The target is ribonuclease P protein component 2 from Altarchaeum, a subunit of the enzyme that trims precursor tRNA. The site spans largely hydrophobic helix and strand surfaces, bordered by loops with several charged residues.

Target sequence: MKLPPGIRERKRYIIFKVISELNCNKKFSKEEILRGCLYTVHSFLGDREMSDANIYLTDWNQDFGIGILKTSHKTKDSVIVALSLLSSINRKEISVIPLNTTGTIKKAKEISRIAITDIKPQKPKAKFNISENDF

The starting design is a 67-residue minibinder with two helices: SDEEDEELEQLIKLIKSAAKIFKEVLKSFAKKGSKKYRKVVRIARKQLKRLYKLEKKYEKRAKENNQ

This is the structural model for those sequences.
């Protein structure tokens, strides 16, 4: 199969959440997440498909465990499956949850920000601290 | 407590999101019954099962803190 002139490989962005086990306060660096992603994607796809995947971790919010992984449109579904297999980073048990996919980084960043807002763990405790400390 | 109830609700939303994404991924694998399709189904079930086990731990913690 030959690509017509001017056609480019289309990119896909996978927005995902990383959940640690209960009572684990470990936050993971962008590098740790990328290494885990590369390991599991390579393990699942094998050498041939890995060369087409073009994996890149474009964004990582360490505080909320939400990231954006770039891949190609041809490998997107396989990469989603591979990410779901990732179960530990530095011997800490985790789960990776795909949230959405997009064709542009701009839309992926918008979805990532919405996901962060939706999963913030607490309401502000305005009743005891915030107004006293506004100065 | 309200904080643990919110964490549990968020986890349930994440489980539903994962299930939706896997359903869409399965549609892109064209041949039901193929070896690749069956492998993807096993992986999806395993991951959802892990998430449901985590959900049960959150429920237990929420009950303990409400007593």
């Amino acid at each position: 199969m030959k690509l017509p002139p001017g056609i480019r490989e289309r990119k896909r962005y996978i927005i995902f959440k990383v959940i640690s086990e209960l009572n684990c306060n470990k936050k993971f660096s962008k590098e740790e997440i990328l290494r885990g992603c590369l390991y599991t994607v390579h393990s699942f796809l094998g050498d041939r498909e890995m060369s087409d995947a073009n994996i890149y971790l474009t964004d990582w919010n360490q505080d909320f465990g939400i990231g954006i992984l770039k891949t190609s449109h041809k490998t997107k579904d396989s990469v989603i499956v591979a990410l779901s297999l990732l179960s530990s980073i530095n011997r800490k048990e985790i789960s990776v949850i795909p949230l959405n996919t997009t064709g542009t980084i701009k839309k992926a960043k918008e979805i990532s920000r919405i996901a962060i807002t939706d999963i913030k763990p607490q309401k502000p405790k305005a009743k005891f601290n915030i107004s006293e400390n506004d100065f | 407590s309200d904080e643990e109830d919110e964490e549990l609700e968020q986890l349930i939303k994440l489980i539903k999101s994962a299930a939706k994404i896997f359903k869409e991924v399965l549609k892109s694998f064209a041949k039901k019954g193929s070896k690749k399709y069956r492998k993807v189904v096993r992986i999806a079930r395993k991951q959802l099962k892990r998430l449901y086990k985590l959900e049960k731990k959150y429920e237990k913690r929420a009950k303990e803190n409400n007593q």

All structures here, and all verdicts on whether a mutation helps binding, are computed rather than measured. Each step mutates the parent, meaning the best design so far.

The variant with F to H at position 22 and K to H at position 36 is predicted to bind worse. H22 keeps the contact with target S84 and adds a hydrogen bond to its backbone, while H36 trades a salt bridge to target E49 for contacts with F44. The binder shifts, and its I21 leaves target I80 and L99. The new contacts apparently don't repay these losses, and the parent stays.

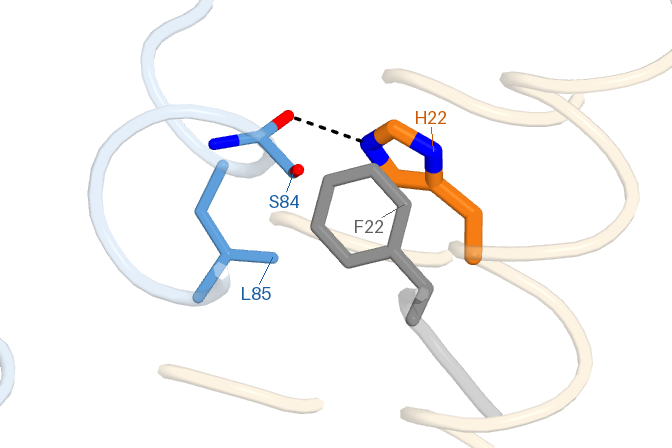
F to H at position 22 near target S84 and L85, with the old binder laid onto the new pose (old side chain gray, new orange, target blue). In every panel, a dashed line is a polar contact in that particular model; a bond that most other predictions lack is treated as absent in the text.

With K to R at position 39 and Y to W at position 58, the binder far outperforms the parent in predicted binding. R39 rests against target F44, as the lysine did. The tyrosine touched target L22, whereas W58 reaches I19, so the larger ring may cover this hydrophobic patch better. The credit can't be divided, and both mutations carry forward.

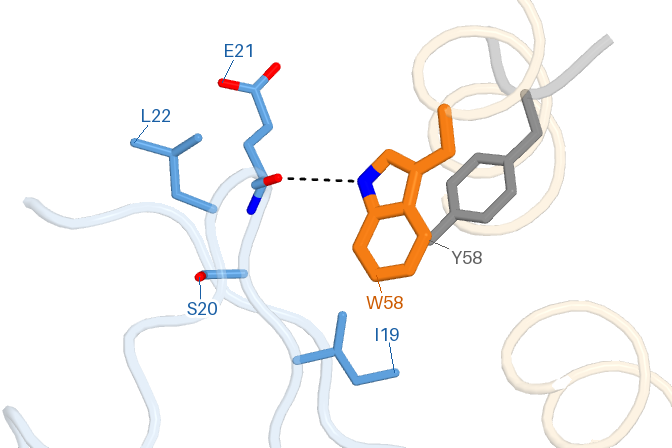
Y to W at position 58, with target I19 through L22.

For E to R at position 9 and L to A at position 14, predicted affinity improves. R9 meets target P121, where the glutamate had no steady partner. A14 gives up target K17 but keeps I97, and binder S17 settles against target L99. A smaller side chain may let the helix sit closer to the strands. Both mutations are kept.

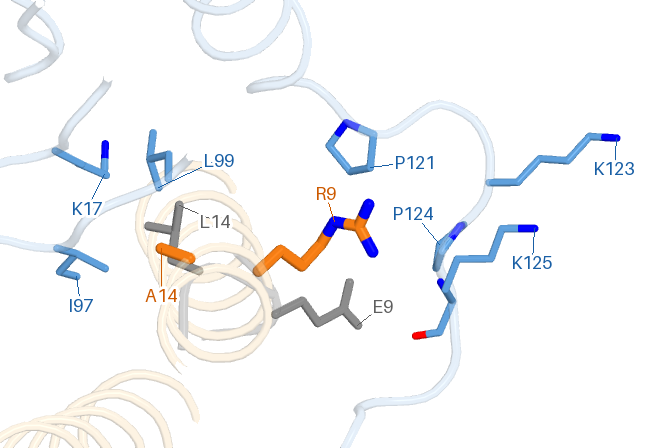
L to A at position 14 and E to R at position 9, with target K17, I97, L99 and P121.

If the binder acquires A to V at position 14 and E to A at position 55, the complex is expected to be less stable. V14 touches target L99 as well as I97, but binder F29 loses target S78. Position 55 has no steady contact either way. Branched valine may fit less well than alanine, and it is also a poorer helix former. Neither mutation is kept.

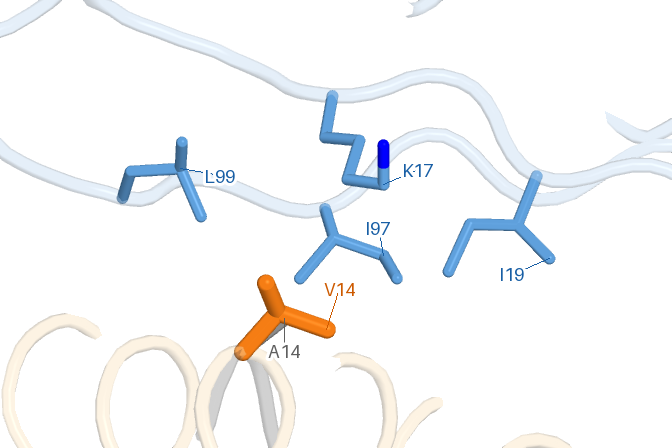
A to V at position 14 among target K17, I19, I97 and L99.

Once I to G at position 15 and A to N at position 19 are introduced, the modelled interaction weakens sharply. Both new residues only graze the target's tail. Binder K23 gains a salt bridge to target D134, but binder Q10 and F22 lose target I119 and I80, respectively. Glycine and asparagine both suit helices poorly, so a destabilized first helix is a plausible cause. The parent stands.

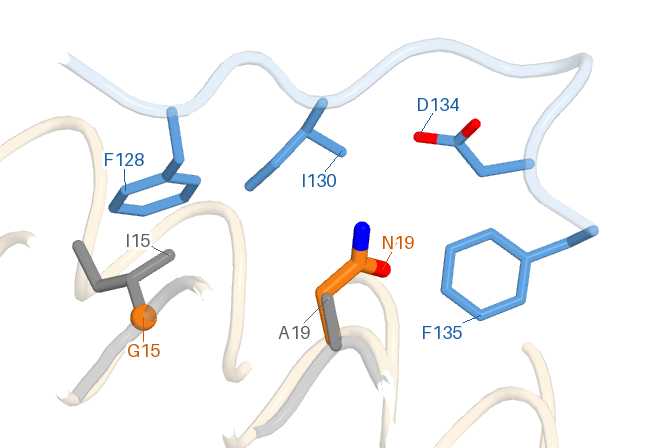
A to N at position 19 and I to G at position 15, with target F128, I130, D134 and F135.

The variant with E to M at position 6, R to I at position 9 and E to F at position 55 is predicted to bind about as well. M6 stays on target I119, position 9 moves from target P121 to Q122, and F55 finds target F128. The added packing may offset the lost salt bridge between binder K13 and target D118. The parent is retained.

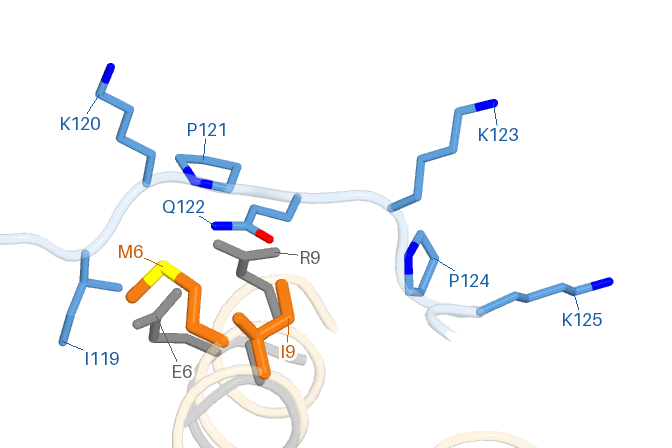
R to I at position 9 and E to M at position 6 along target I119 through K125.

Carrying K to S at position 13, A to L at position 19 and K to E at position 49, the binder roughly matches the parent in computed binding. S13 drops the salt bridge to target D118, L19 lies against target F128, and E49 only brushes the tail. Again, hydrophobic contact seems to replace a charge pair without net benefit, and nothing carries forward.

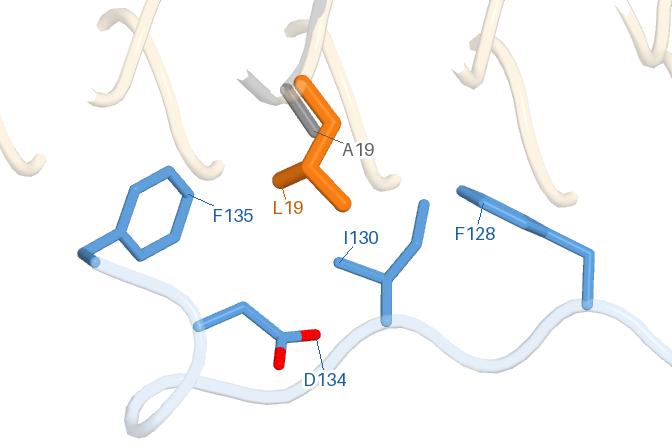
A to L at position 19, with target F128, I130, D134 and F135.

For I to D at position 12 and F to S at position 22, predicted affinity falls steeply. The phenyl ring lay across target I80, S84 and P98, and serine keeps none of that packing. Binder A18 and F29 lose contacts too. Emptying this hydrophobic spot is the likely problem, though D12, which only skims target F128, could also weaken the helix. Both are discarded.

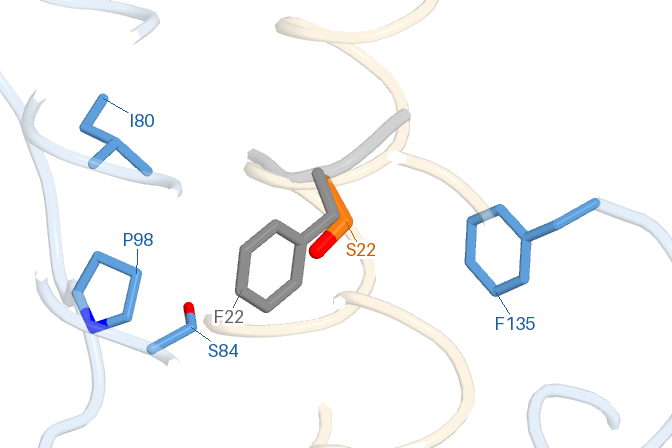
F to S at position 22, with target I80, S84, P98 and F135.

If the binder takes on E to Q at position 7, F to L at position 29 and K to R at position 57, the complex is predicted to be more stable. Unlike the glutamate, Q7 lies against target L22 and hydrogen bonds to N23, and binder E4 joins it on that loop. R57 forms a salt bridge with target E21. These gains presumably outweigh the packing on target D77 and S78 that L29 mostly surrenders. All three enter the parent.

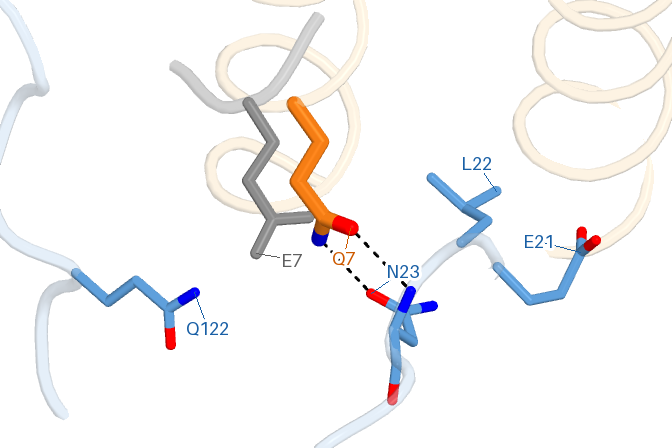
E to Q at position 7, with target E21, L22, N23 and Q122.

Once Q to D at position 10 and K to R at position 13 are in place, the modelled interaction is about as strong as before. D10 swaps a hydrogen bond to target D118 for a salt bridge to target K17. R13 replaces the lysine's salt bridge to target D118 with packing and a hydrogen bond to its backbone. It looks like an even exchange, and the parent stays.

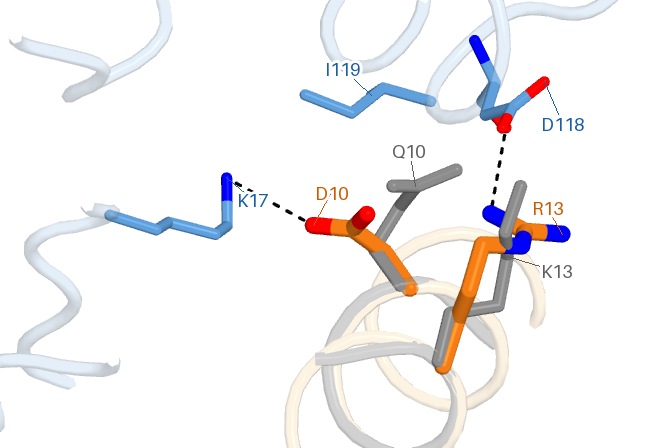
Q to D at position 10 and K to R at position 13, with target K17, D118 and I119.

The variant with E to R at position 6, F to Y at position 22 and E to D at position 24 is predicted to bind far worse. R6 loses the glutamate's hold on target K120, perhaps through charge repulsion. Y22 hydrogen bonds to the backbone of target S84 and D24 pairs with target K123, but the binder shifts and its E4 leaves target L22 and N23. None is kept.

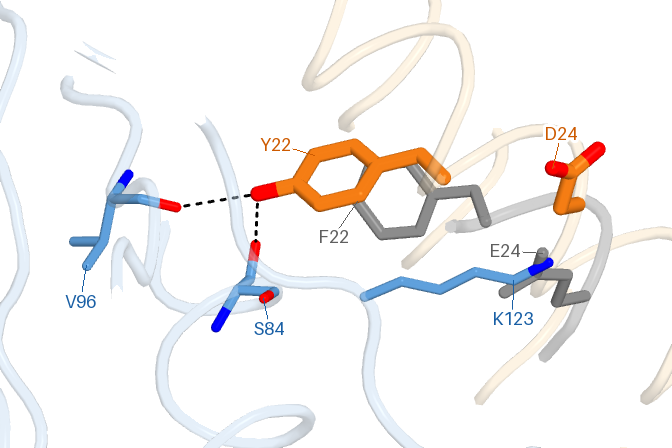
F to Y at position 22 and E to D at position 24 near target S84, V96 and K123, with the old binder laid onto the new pose.

With E to R at position 6 and F to Y at position 22, the binder falls far short of the parent in predicted binding. It can't be placed reliably on the target, so there are no new contacts to interpret. The pair is damaging even without the mutation at position 24, though either member could be responsible. Both are dropped.

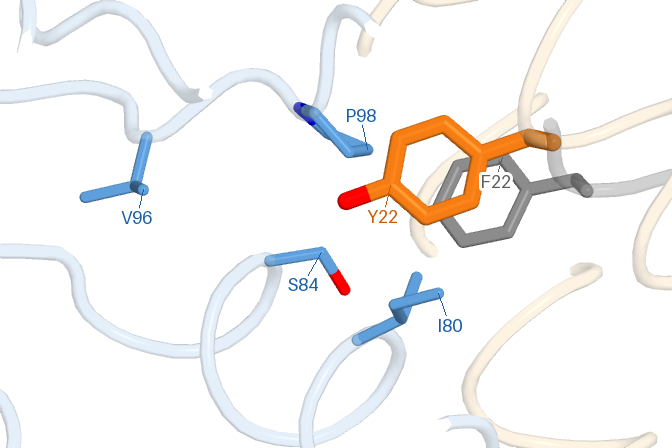
F to Y at position 22 near target I80, S84, V96 and P98, with the variant laid onto the parent's pose.

For Q to R at position 7 and R to A at position 61, computed affinity drops a long way. R7 still touches target L22, but hydrogen bonds to the backbone of target E21 instead of N23. A61 loses the salt bridge to E21 and most of the contact with L22, and binder E4 lets go as well. The grip on this loop appears to unravel, and the parent stands.

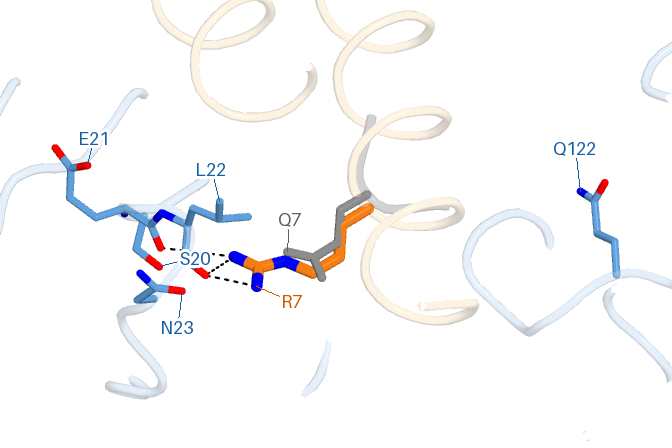
Q to R at position 7, with target S20 through N23 and Q122.

Given S to I at position 17 and R to M at position 39, the complex is expected to be less stable. The new side chains keep the same target partners, L99 and F44 respectively, while binder R9 and Q10 lose polar bonds to target D118. The local contacts don't explain why. Neither mutation carries forward.

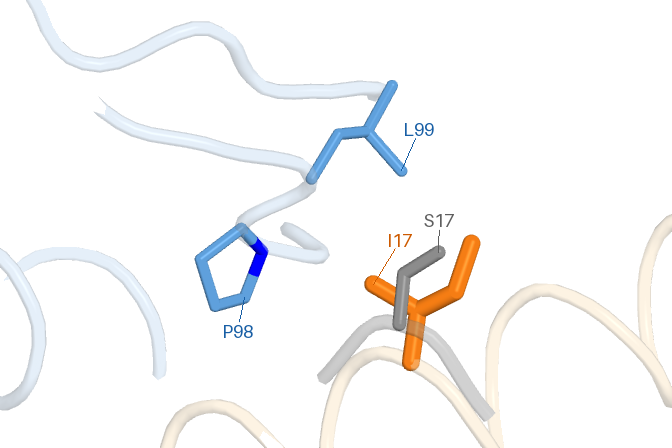
S to I at position 17 beside target P98 and L99.

Once E to Q at position 3 and R to K at position 39 are introduced, the predicted interaction weakens. Q3 loses target Q122, while K39 stays on target F44 and hydrogen bonds to its backbone. The binder shifts, giving its F22 more packing but breaking the bonds from its E4 and E6 to target N23 and K120. Those loop contacts may be worth more, and the parent is retained.

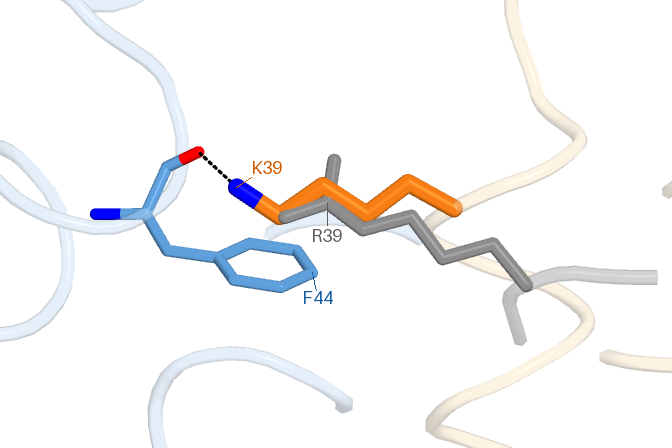
R to K at position 39 beside target F44.

The variant with Q to F at position 10 and V to I at position 40 is predicted to bind worse. F10 spreads over target K17, L99, A115, D118 and I119 but forfeits the hydrogen bond to D118, and I40 reaches target F44 as well as V81. The binder moves, and its E4 and E6 again lose loop contacts, suggesting that the extra bulk displaces it. Neither is kept.

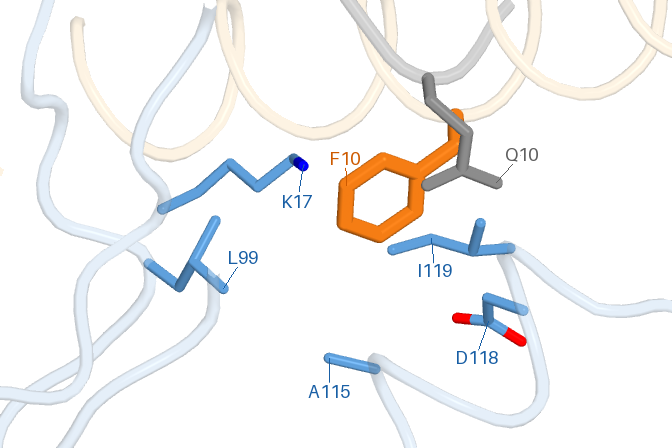
Q to F at position 10 among target K17, L99, A115, D118 and I119.

The best design therefore carries Q7, R9, A14, L29, R39, R57 and W58. Its interface is modelled confidently, and it is predicted to bind far better than the start: SDEEDEQLRQLIKAIKSAAKIFKEVLKSLAKKGSKKYRRVVRIARKQLKRLYKLEKRWEKRAKENNQ

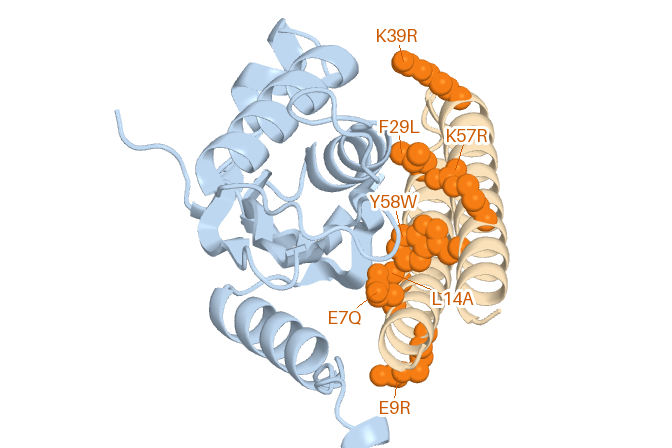
The whole final complex, with the target pale blue, the binder pale orange and side chains that differ from the start as orange spheres.

So what does this target want? Mutations always came in groups, so individual preferences are inferences. The predictions favor a hydrophobic center, with binder I21, V25, V40, I43 and L51 covering target F44, I80, V81, L85 and I97 through L99. Alongside it, they favor a small residue at binder position 14, phenylalanine at 22 and arginine at 39.

They also favor holding both flanking loops. Target I19 through N23 takes a large aromatic at binder position 58, arginines at 57 and 61, and hydrogen bonding side chains at 4 and 7. Target D118 through K120 takes polar partners such as binder E6, R9, Q10 and K13, with some room for substitution. Avoid polar replacements for binder F22, positive charge at position 6, poor helix formers within the first helix, and bulk that adds packing at the expense of the loop contacts.